A minibinder against a viral 7-cyano-7-deazaguanine reductase

The binder covers a mixed surface on the 7-cyano-7-deazaguanine reductase from Druskaviridae. A strand with an exposed backbone edge lies near a nonpolar patch of tyrosine, isoleucine and proline, and acidic side chains from helices and loops surround it. The binder, a three-helix protein of 67 residues, meets this surface with its N-terminal loop and its first and third helices. All structures and binding effects described here come from computation, and none is an experimental finding.

Target sequence: MGDNEVNFRFNPDYDPINSEVLQAVPNPRPDTERTDRHVAKEFSTNCPVDYGVDPDAEDDEVESEGVRDYGEIEIEYVPEDYIVELKSLKYYLMSFEDARISHEEVTAKVWQDLAEILYPDLDEDEAQKRLHVAFDVNPRGGISSQTWVGGIQ

Starting binder: SILNLQEILEIVADKLEARIEARPDDSPSVEQARRYYAELRELIREGRPSDRPKIFRLIREIKKLLQ

In silico complex, binder last:
């Protein structure tokens, strides 16, 4: 066995998340204080932790079982100069489907990528007041989880 | 008009340039802001995702220098 065969399930250079697809448009009503809310109801990722996997299972059996996080991404924000372009948001969120990422990391990543395009001029603490991202994860072993970043609106 | 992050960052950089040009050139803070601004423009032009943390750090540092 070559030294490079530590774990075929992971390619450290593989990152399917396509942050570059995100687009924004100028806020059409910059003088109107409002909150925009978007919900992606069928969001999923390829969880990096394989719960319930037999530790003696062969690597291909573990990979073929795949454990997926399913749920909803909720985005709520107060526009400043920009609003998110919804078609690009859809493709951005779809790019997570094959990512090996935990739901806590998903939520932080989505928040960061959105904050950069929506609030490029603001410090993080100001963006935290304006942008809320939550991942509501479907039950796993009887436990429902929610992770969020940003102020509670 | 639909904008990607690189195009948005170009607009941010244009705003910072205008602020720098509105200041006296002999200030040490403004001279440092010009150096950071030149680096910021280069990183935006390259468009590498790995540079994003540095790009946003430079934006914050330039704004701080121009206070």
């Amino acid at each position: 066995m070559g030294d490079n065969e530590v774990n075929f399930r992971f390619n450290p250079d593989y990152d399917p998340i396509n942050s570059e697809v995100l687009q924004a448009v100028p806020n059409p009503r910059p003088d109107t204080e409002r909150t925009d809310r978007h919900v992606a109801k069928e969001f999923s990722t390829n969880c990096p932790v394989d719960y319930g996997v037999d530790p003696d299972a062969e690597d291909d059996e573990v990979e073929s079982e795949g454990v997926r996080d399913y749920g909803e991404i909720e985005i709520e924000y107060v526009p400043e100069d920009y609003i998110v372009e919804l078609k690009s948001l859809k493709y951005y969120l779809m790019s997570f489907e094959d990512a090996r990422i935990s739901h806590e990391e998903v939520t932080a990543k989505v928040w960061q990528d959105l904050a950069e395009i929506l609030y490029p001029d603001l410090d993080e603490d100001e963006a935290q007041k304006r942008l809320h991202v939550a991942f509501d994860v479907n039950p796993r072993g009887g436990i429902s989880s929610q992770t969020w970043v940003g102020g509670i609106q | 008009s639909i904008l990607n992050l690189q195009e948005i960052l170009e607009i941010v950089a244009d705003k910072l340039e205008a602020r720098i040009e509105a200041r006296p050139d002999d200030s040490p803070s403004v001279e440092q802001a010009r150096r950071y601004y030149a680096e910021l423009r280069e990183l935006i032009r390259e468009g590498r995702p790995s540079d994003r943390p540095k790009i946003f750090r430079l934006i914050r540092e330039i704004k701080k220098l121009l206070q």

Each step applies mutations to the template, the best design so far, and is compared with it. Mutations always refer to the binder.

The first step is L5M+P49Y+F56Y+K63F, and this variant is predicted to bind the target far worse. No reliable pose emerges. In the template, L5 rests on target E116, F56 lies against target E116 and P120, and P49 grazes target E20. K63 donates a hydrogen bond to the backbone of target D121, which a phenylalanine side chain cannot do. That loss may contribute, but four simultaneous mutations cannot be told apart.

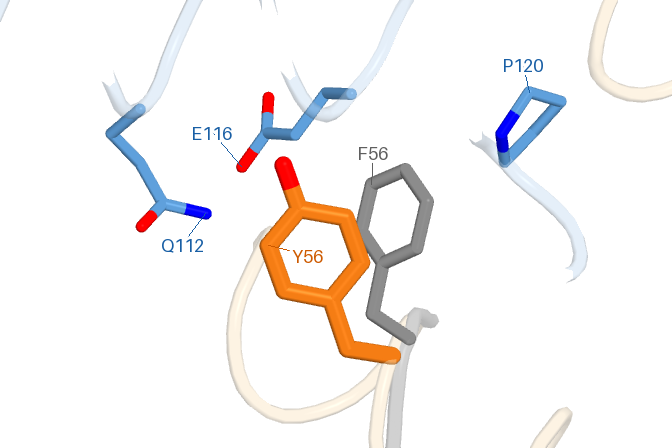
F56Y overlaid on the template pose near target Q112, E116 and P120, with the old side chain gray, the new one orange and target residues blue. Each close-up shows one of several predicted models, with close polar atoms joined by dashes; the description keeps to bonds found in a majority of the models.

The thing to know about L3S+G47K is that it greatly weakens the predicted interaction, leaving the binder's placement uncertain. Binder L3 forms a backbone hydrogen bond with target A24 and packs against target Y82, while G47 has no steady contact. Serine keeps the backbone groups but gives up the nonpolar bulk that may hold them in place. Replacing a loop glycine could also strain the binder itself.

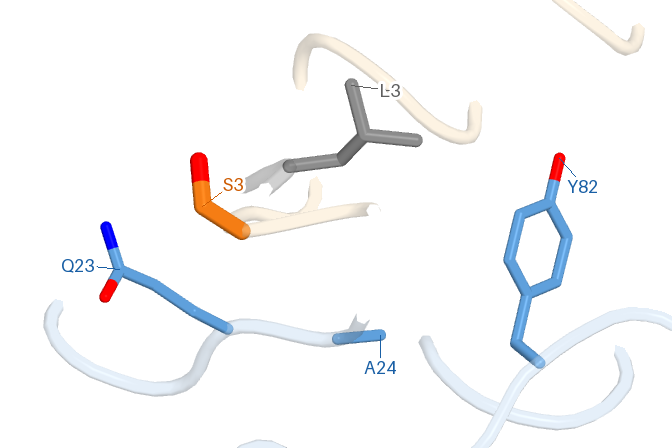
L3S overlaid on the template pose near target Q23, A24 and Y82.

Should K15R+R52A be made, recognition of the target is expected to deteriorate sharply. Both positions form salt bridges in the template, K15 with target D81 and R52 with target E116. Arginine preserves the first charge, whereas alanine removes the second, plausibly a cost on so acidic a surface. The variant has no dependable pose in which to check this.

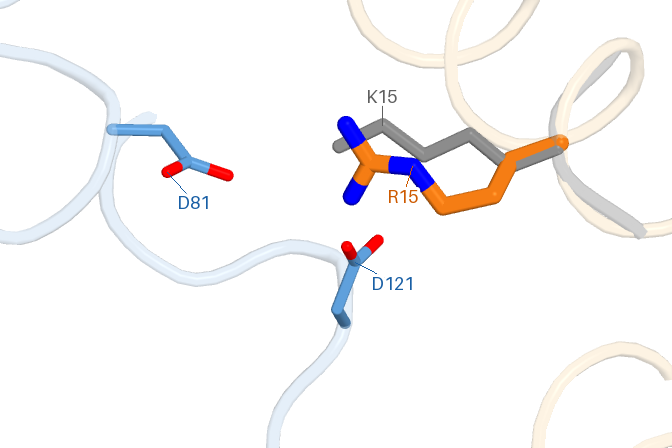
K15R overlaid on the template pose near target D81 and D121.

Introducing L5T+G47Y+F56Y+R60Y lowers predicted binding greatly, again without a settled pose. Threonine shortens the side chain that meets target E116, tyrosine adds a hydroxyl to the ring lying on target P120, and position 60 loses its positive charge beside target D123. Any of these, or the loss of the binder's loop glycine, could be responsible.

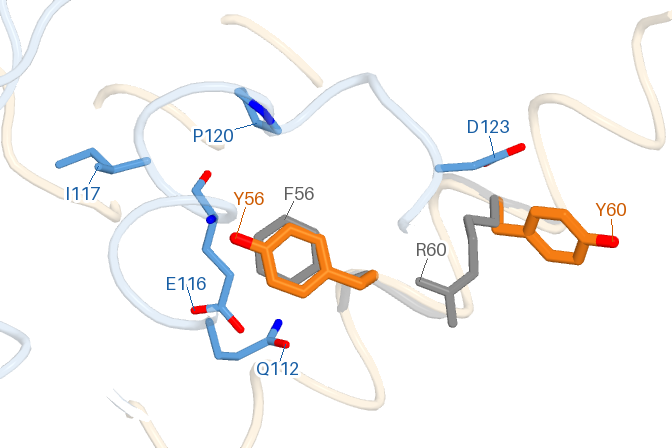
F56Y and R60Y overlaid on the template pose near target E116, P120 and D123.

The modelled interface for I8V+V12T is likely better than the template's. Valine at position 8 keeps the packing on target Y82 and P120 but no longer reaches target I117. Position 12, which packed on target P120 and D121, only brushes them as threonine, and binder R52 loses its salt bridge to target E116. These reduced contacts do not explain the gain. The variant becomes the template, in which R52 pairs with target E20 and L5 rests on target I117.

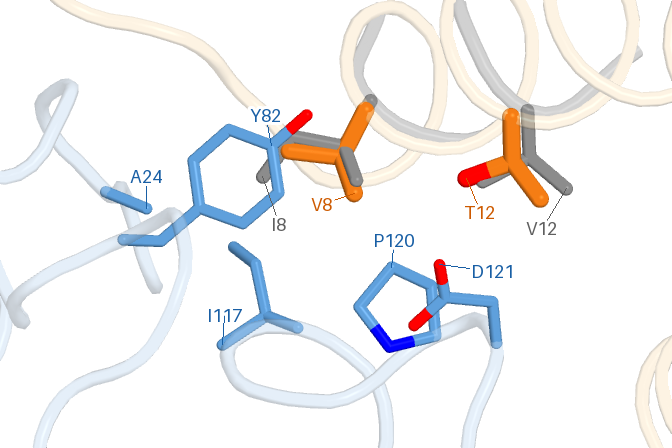
I8V and V12T with target Y82, I117, P120 and D121.

The V8I+I11Y+K15R+R60Y variant is predicted to bind far worse. Yet I8 regains target I117, and R15 bridges to target D121 as well as D81. Binder Y11 skims target Y82 as the isoleucine did, and Y60 still packs on target D123, though without a complementary charge. The contacts offer no clear cause, and show that an extra salt bridge need not mean a better design.

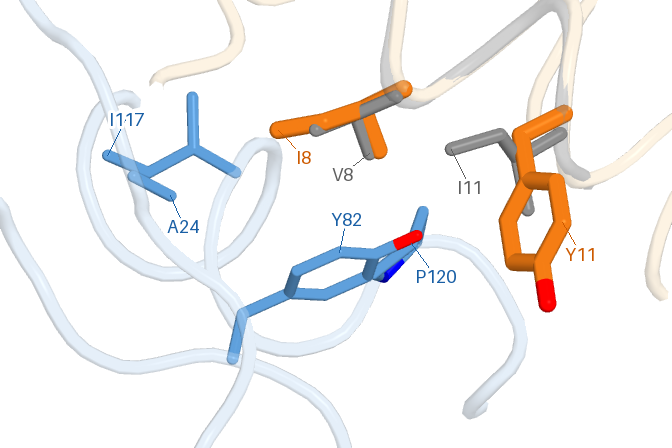
V8I and I11Y with target A24, Y82, I117 and P120.

With I2W+L5R, the thing to know is that the modelled interaction weakens greatly. Binder W2 covers the same target residues as the isoleucine: Q23, V25 and E85. R5 leaves target I117 for a polar network, with salt bridges to target D113 and E116, hydrogen bonds to the backbone of target S19 and D113, and packing on target E20 and D113. These bonds may not repay the lost nonpolar contact and the cost of stripping water from charged groups, although the tryptophan could also be at fault.

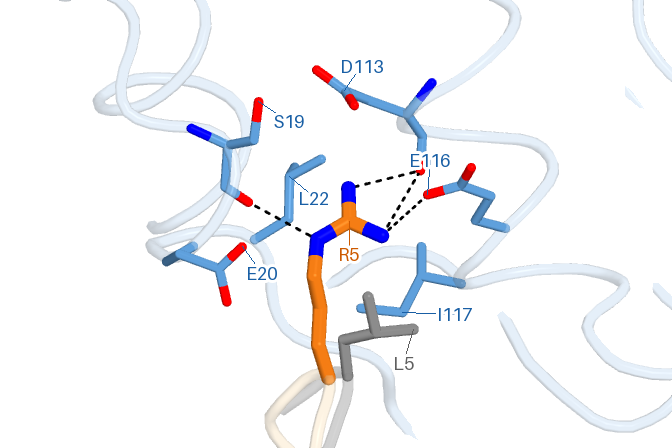
L5R with target S19, E20, D113, E116 and I117.

Should I2F+T12W be made, predicted recognition falls steeply, and no trustworthy pose remains. Both mutations put an aromatic ring in place of a smaller, branched side chain, at I2 against target Q23, V25 and E85, and at T12 beside target P120 and D121. Crowding is a possible reason, since a light contact does not guarantee spare room.

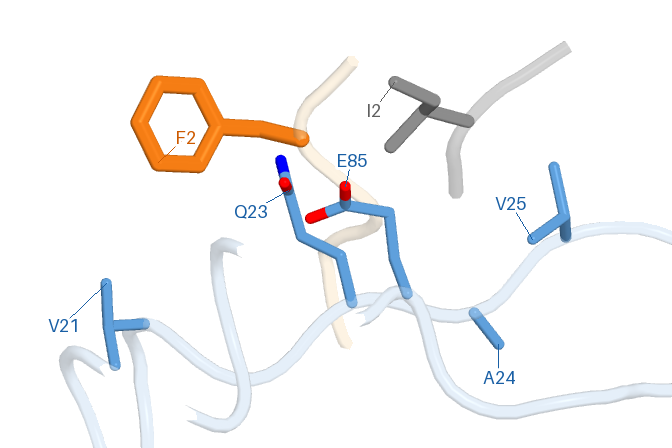
I2F overlaid on the template pose near target Q23, V25 and E85.

Introducing L3W+L5Y is expected to lower binding severely, and the model cannot place the variant with confidence. The template's two leucines meet target Y82 and I117, and L3 also makes the backbone bond to target A24. Large, rigid rings may fit these sites poorly and push the binder's loop away from the target strand.

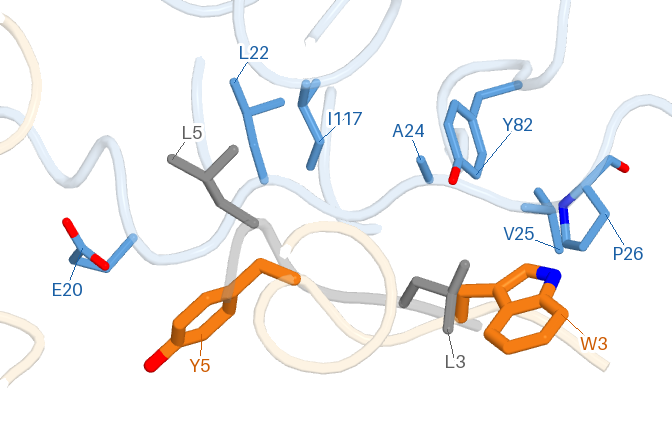
L3W and L5Y overlaid on the template pose near target A24, Y82 and I117.

For V8I+R52K, the predicted interface is likely about equal to the template's. Binder I8 again adds target I117 to its contacts. Position 52 exchanges arginine's salt bridge with target E20 for lysine's bridges with target D113 and E116, and also packs on E116. Both mutations appear tolerated, unless their effects cancel, and neither is carried forward from this step.

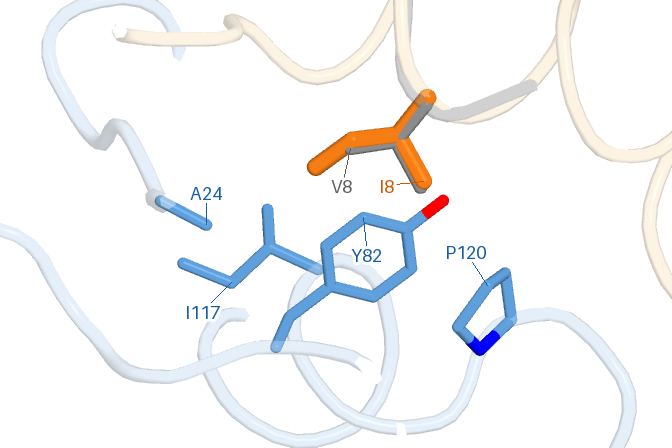
V8I with target A24, Y82, I117 and P120.

The N4T+Y37L+P49K+R52K variant is predicted to bind the target better. Where proline only grazed target E20, K49 packs against it and forms a salt bridge. K52 moves from E20 to target D113 and E116, as in the previous step, so the two lysines together serve three acidic residues. Binder T4 stays in light contact with target L22, Q23 and I117, position 37 remains off the interface, and L3 gains packing on target P26. The fuller charge pairing is a plausible cause, though no mutation is tested alone. All four enter the template.

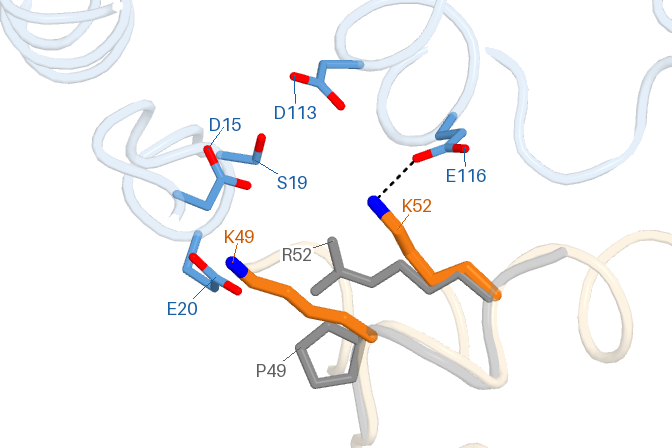
P49K and R52K with target E20, D113 and E116.

What matters about L3Q+F56Y is that it weakens the predicted interaction greatly. The binder adopts a different pose. Its Q3 loses both the backbone bond to target A24 and the packing on target Y82, retaining only a faint touch on target P26. Binder Y56 keeps target E116 but trades P120 for I117. Both side chains become more polar, which may loosen the nonpolar contacts that set the binder's position.

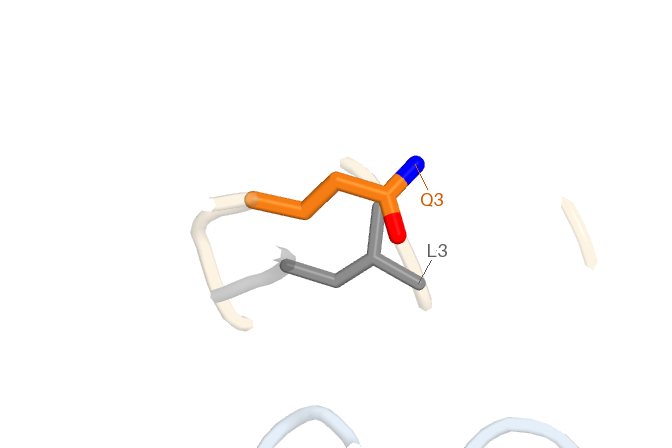
L3Q, with the template laid onto the variant's pose and no target residue near enough to draw.

If S1R+L5E+V8F+F56I is made, recognition is expected to deteriorate badly, with no credible pose. S1 only brushes the target strand, but the other three positions pack on the nonpolar patch. Glutamate brings a negative charge to the site at target I117, close to acidic neighbors. Phenylalanine may overfill the space at target Y82 and P120, while isoleucine removes the ring lying on target E116 and P120.

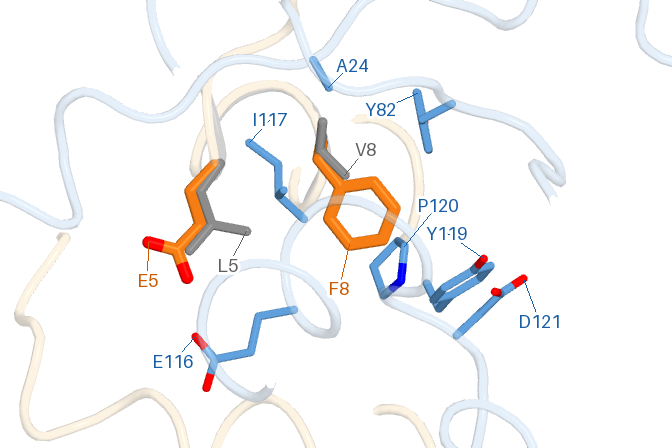
L5E and V8F overlaid on the template pose near target Y82, E116, I117 and P120.

Introducing E7D+I44V leaves predicted binding essentially intact. Neither position touches the target steadily, before or after these conservative shortenings. Elsewhere, binder L5 gains packing on target E116, while K49 stops packing on target E20 and comes near the like charge of target K109. The shifts have no evident net effect, and the template stays.

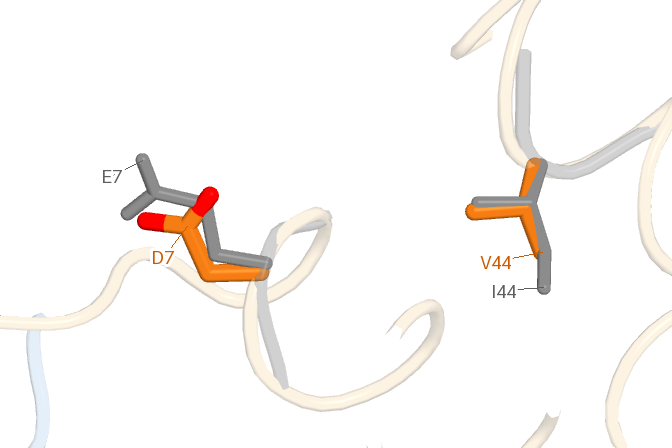
E7D and I44V, with no target residue near enough to draw.

The computed interface for S1L+V8I+I11W+K15H is likely far worse than the template's, and its geometry is unresolved. Histidine is shorter than lysine and mostly neutral, so it is a poor candidate for the salt bridge to target D81. Tryptophan adds bulk where I11 skims target Y82, and leucine does so where S1 skims the target strand. V8I seems a less likely cause, having been tolerated alongside R52K.

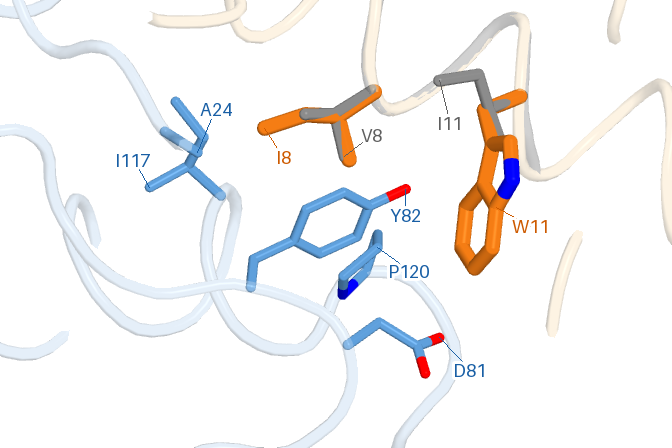
V8I and I11W overlaid on the template pose near target D81, Y82, I117 and P120.

The I2K+L3F variant is predicted to bind much worse and finds no convincing pose. Binder I2 packs on target Q23 and E85, and L3 on target P26 and Y82. Lysine might look suited to E85, and phenylalanine stays nonpolar, so the result suggests that this loop needs a particular shape as well as suitable chemistry.

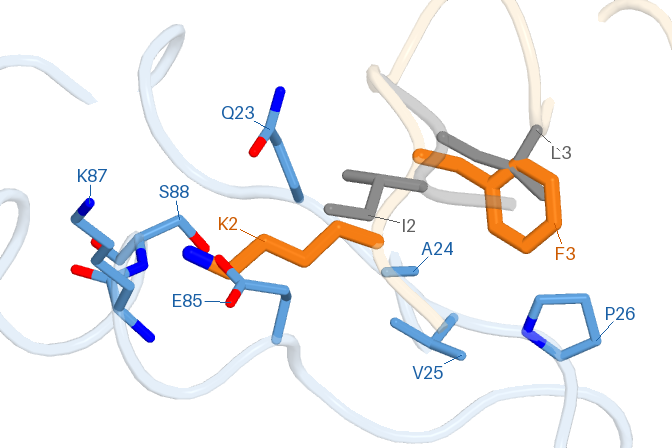
I2K and L3F overlaid on the template pose near target Q23, A24, P26 and E85.

The thing to know about L5I+R60K is that it weakens the predicted interaction, though less drastically. Binder I5 keeps target I117 and adds E116. K60 retains the positive charge but scarcely reaches target D123, on which arginine packed. The longer, broader arginine may suit this edge better, although the changed branching at position 5 could also matter.

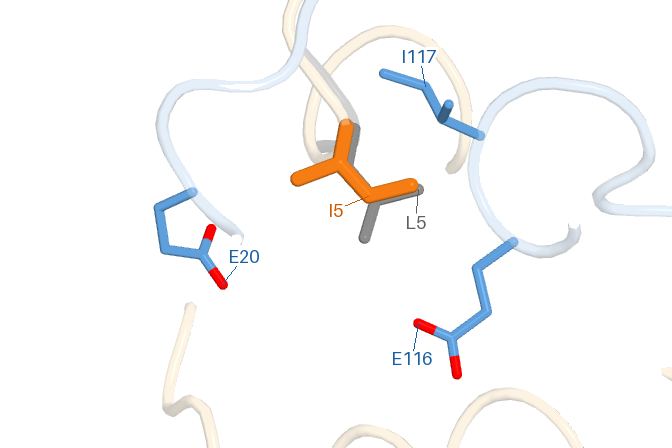
L5I with target E20, E116 and I117.

Should S1V+L3M+L5F+L9V be made, modelled recognition deteriorates greatly, and the pose becomes indeterminate. S1 and L9 have only glancing contacts, with the target strand and target P120 respectively. L3 and L5 pack on target P26, Y82 and I117, and their replacements remain hydrophobic. Hydrophobicity alone may therefore be insufficient, though valine at position 9 could also weaken the binder's helix.

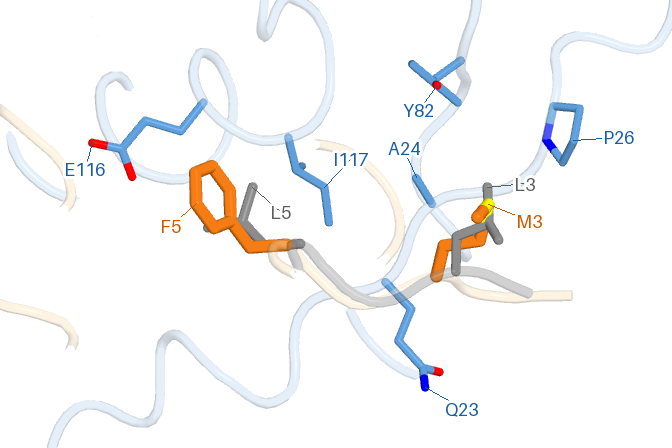
L3M and L5F overlaid on the template pose near target A24, P26, Y82 and I117.

The best design overall carries N4T+I8V+V12T+Y37L+P49K+R52K. It is predicted to bind better than the starting design, and its interface is modelled with confidence.

Final binder: SILTLQEVLEITADKLEARIEARPDDSPSVEQARRYLAELRELIREGRKSDKPKIFRLIREIKKLLQ

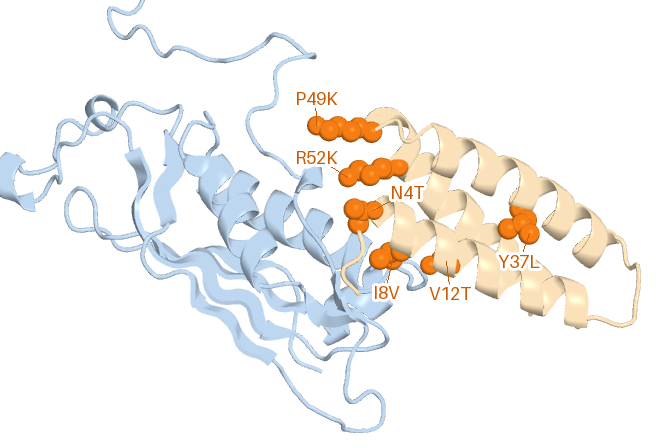
The final complex, with the target pale blue, the binder pale orange and side chains that differ from the start as orange spheres.

The predictions favor a binder with closely fitted nonpolar side chains bordered by positive charges. Binder I2 rests on target Q23 and E85, and L3 bonds to the backbone of target A24 while packing on P26 and Y82. The nonpolar patch takes leucine at binder position 5 against target I117, valine or isoleucine at 8 against target Y82 and P120, and phenylalanine at 56 against target E116 and P120. A small threonine serves at 12, and binder I59 packs on target D121.

Around the rim, the favored pairings are binder K15 with target D81, K49 with target E20, K52 with target D113 and E116, R60 with target D123, and K63 with the backbone of target D121. The predictions discourage new aromatic rings along the binder's N-terminal loop and first helix, polar or charged groups at positions 3 and 5, and removal of the rim's positive charges. Every variant that replaces I2, L3, L5, F56 or R60 fares worse, but each carries more than one mutation, so these preferences remain inferences.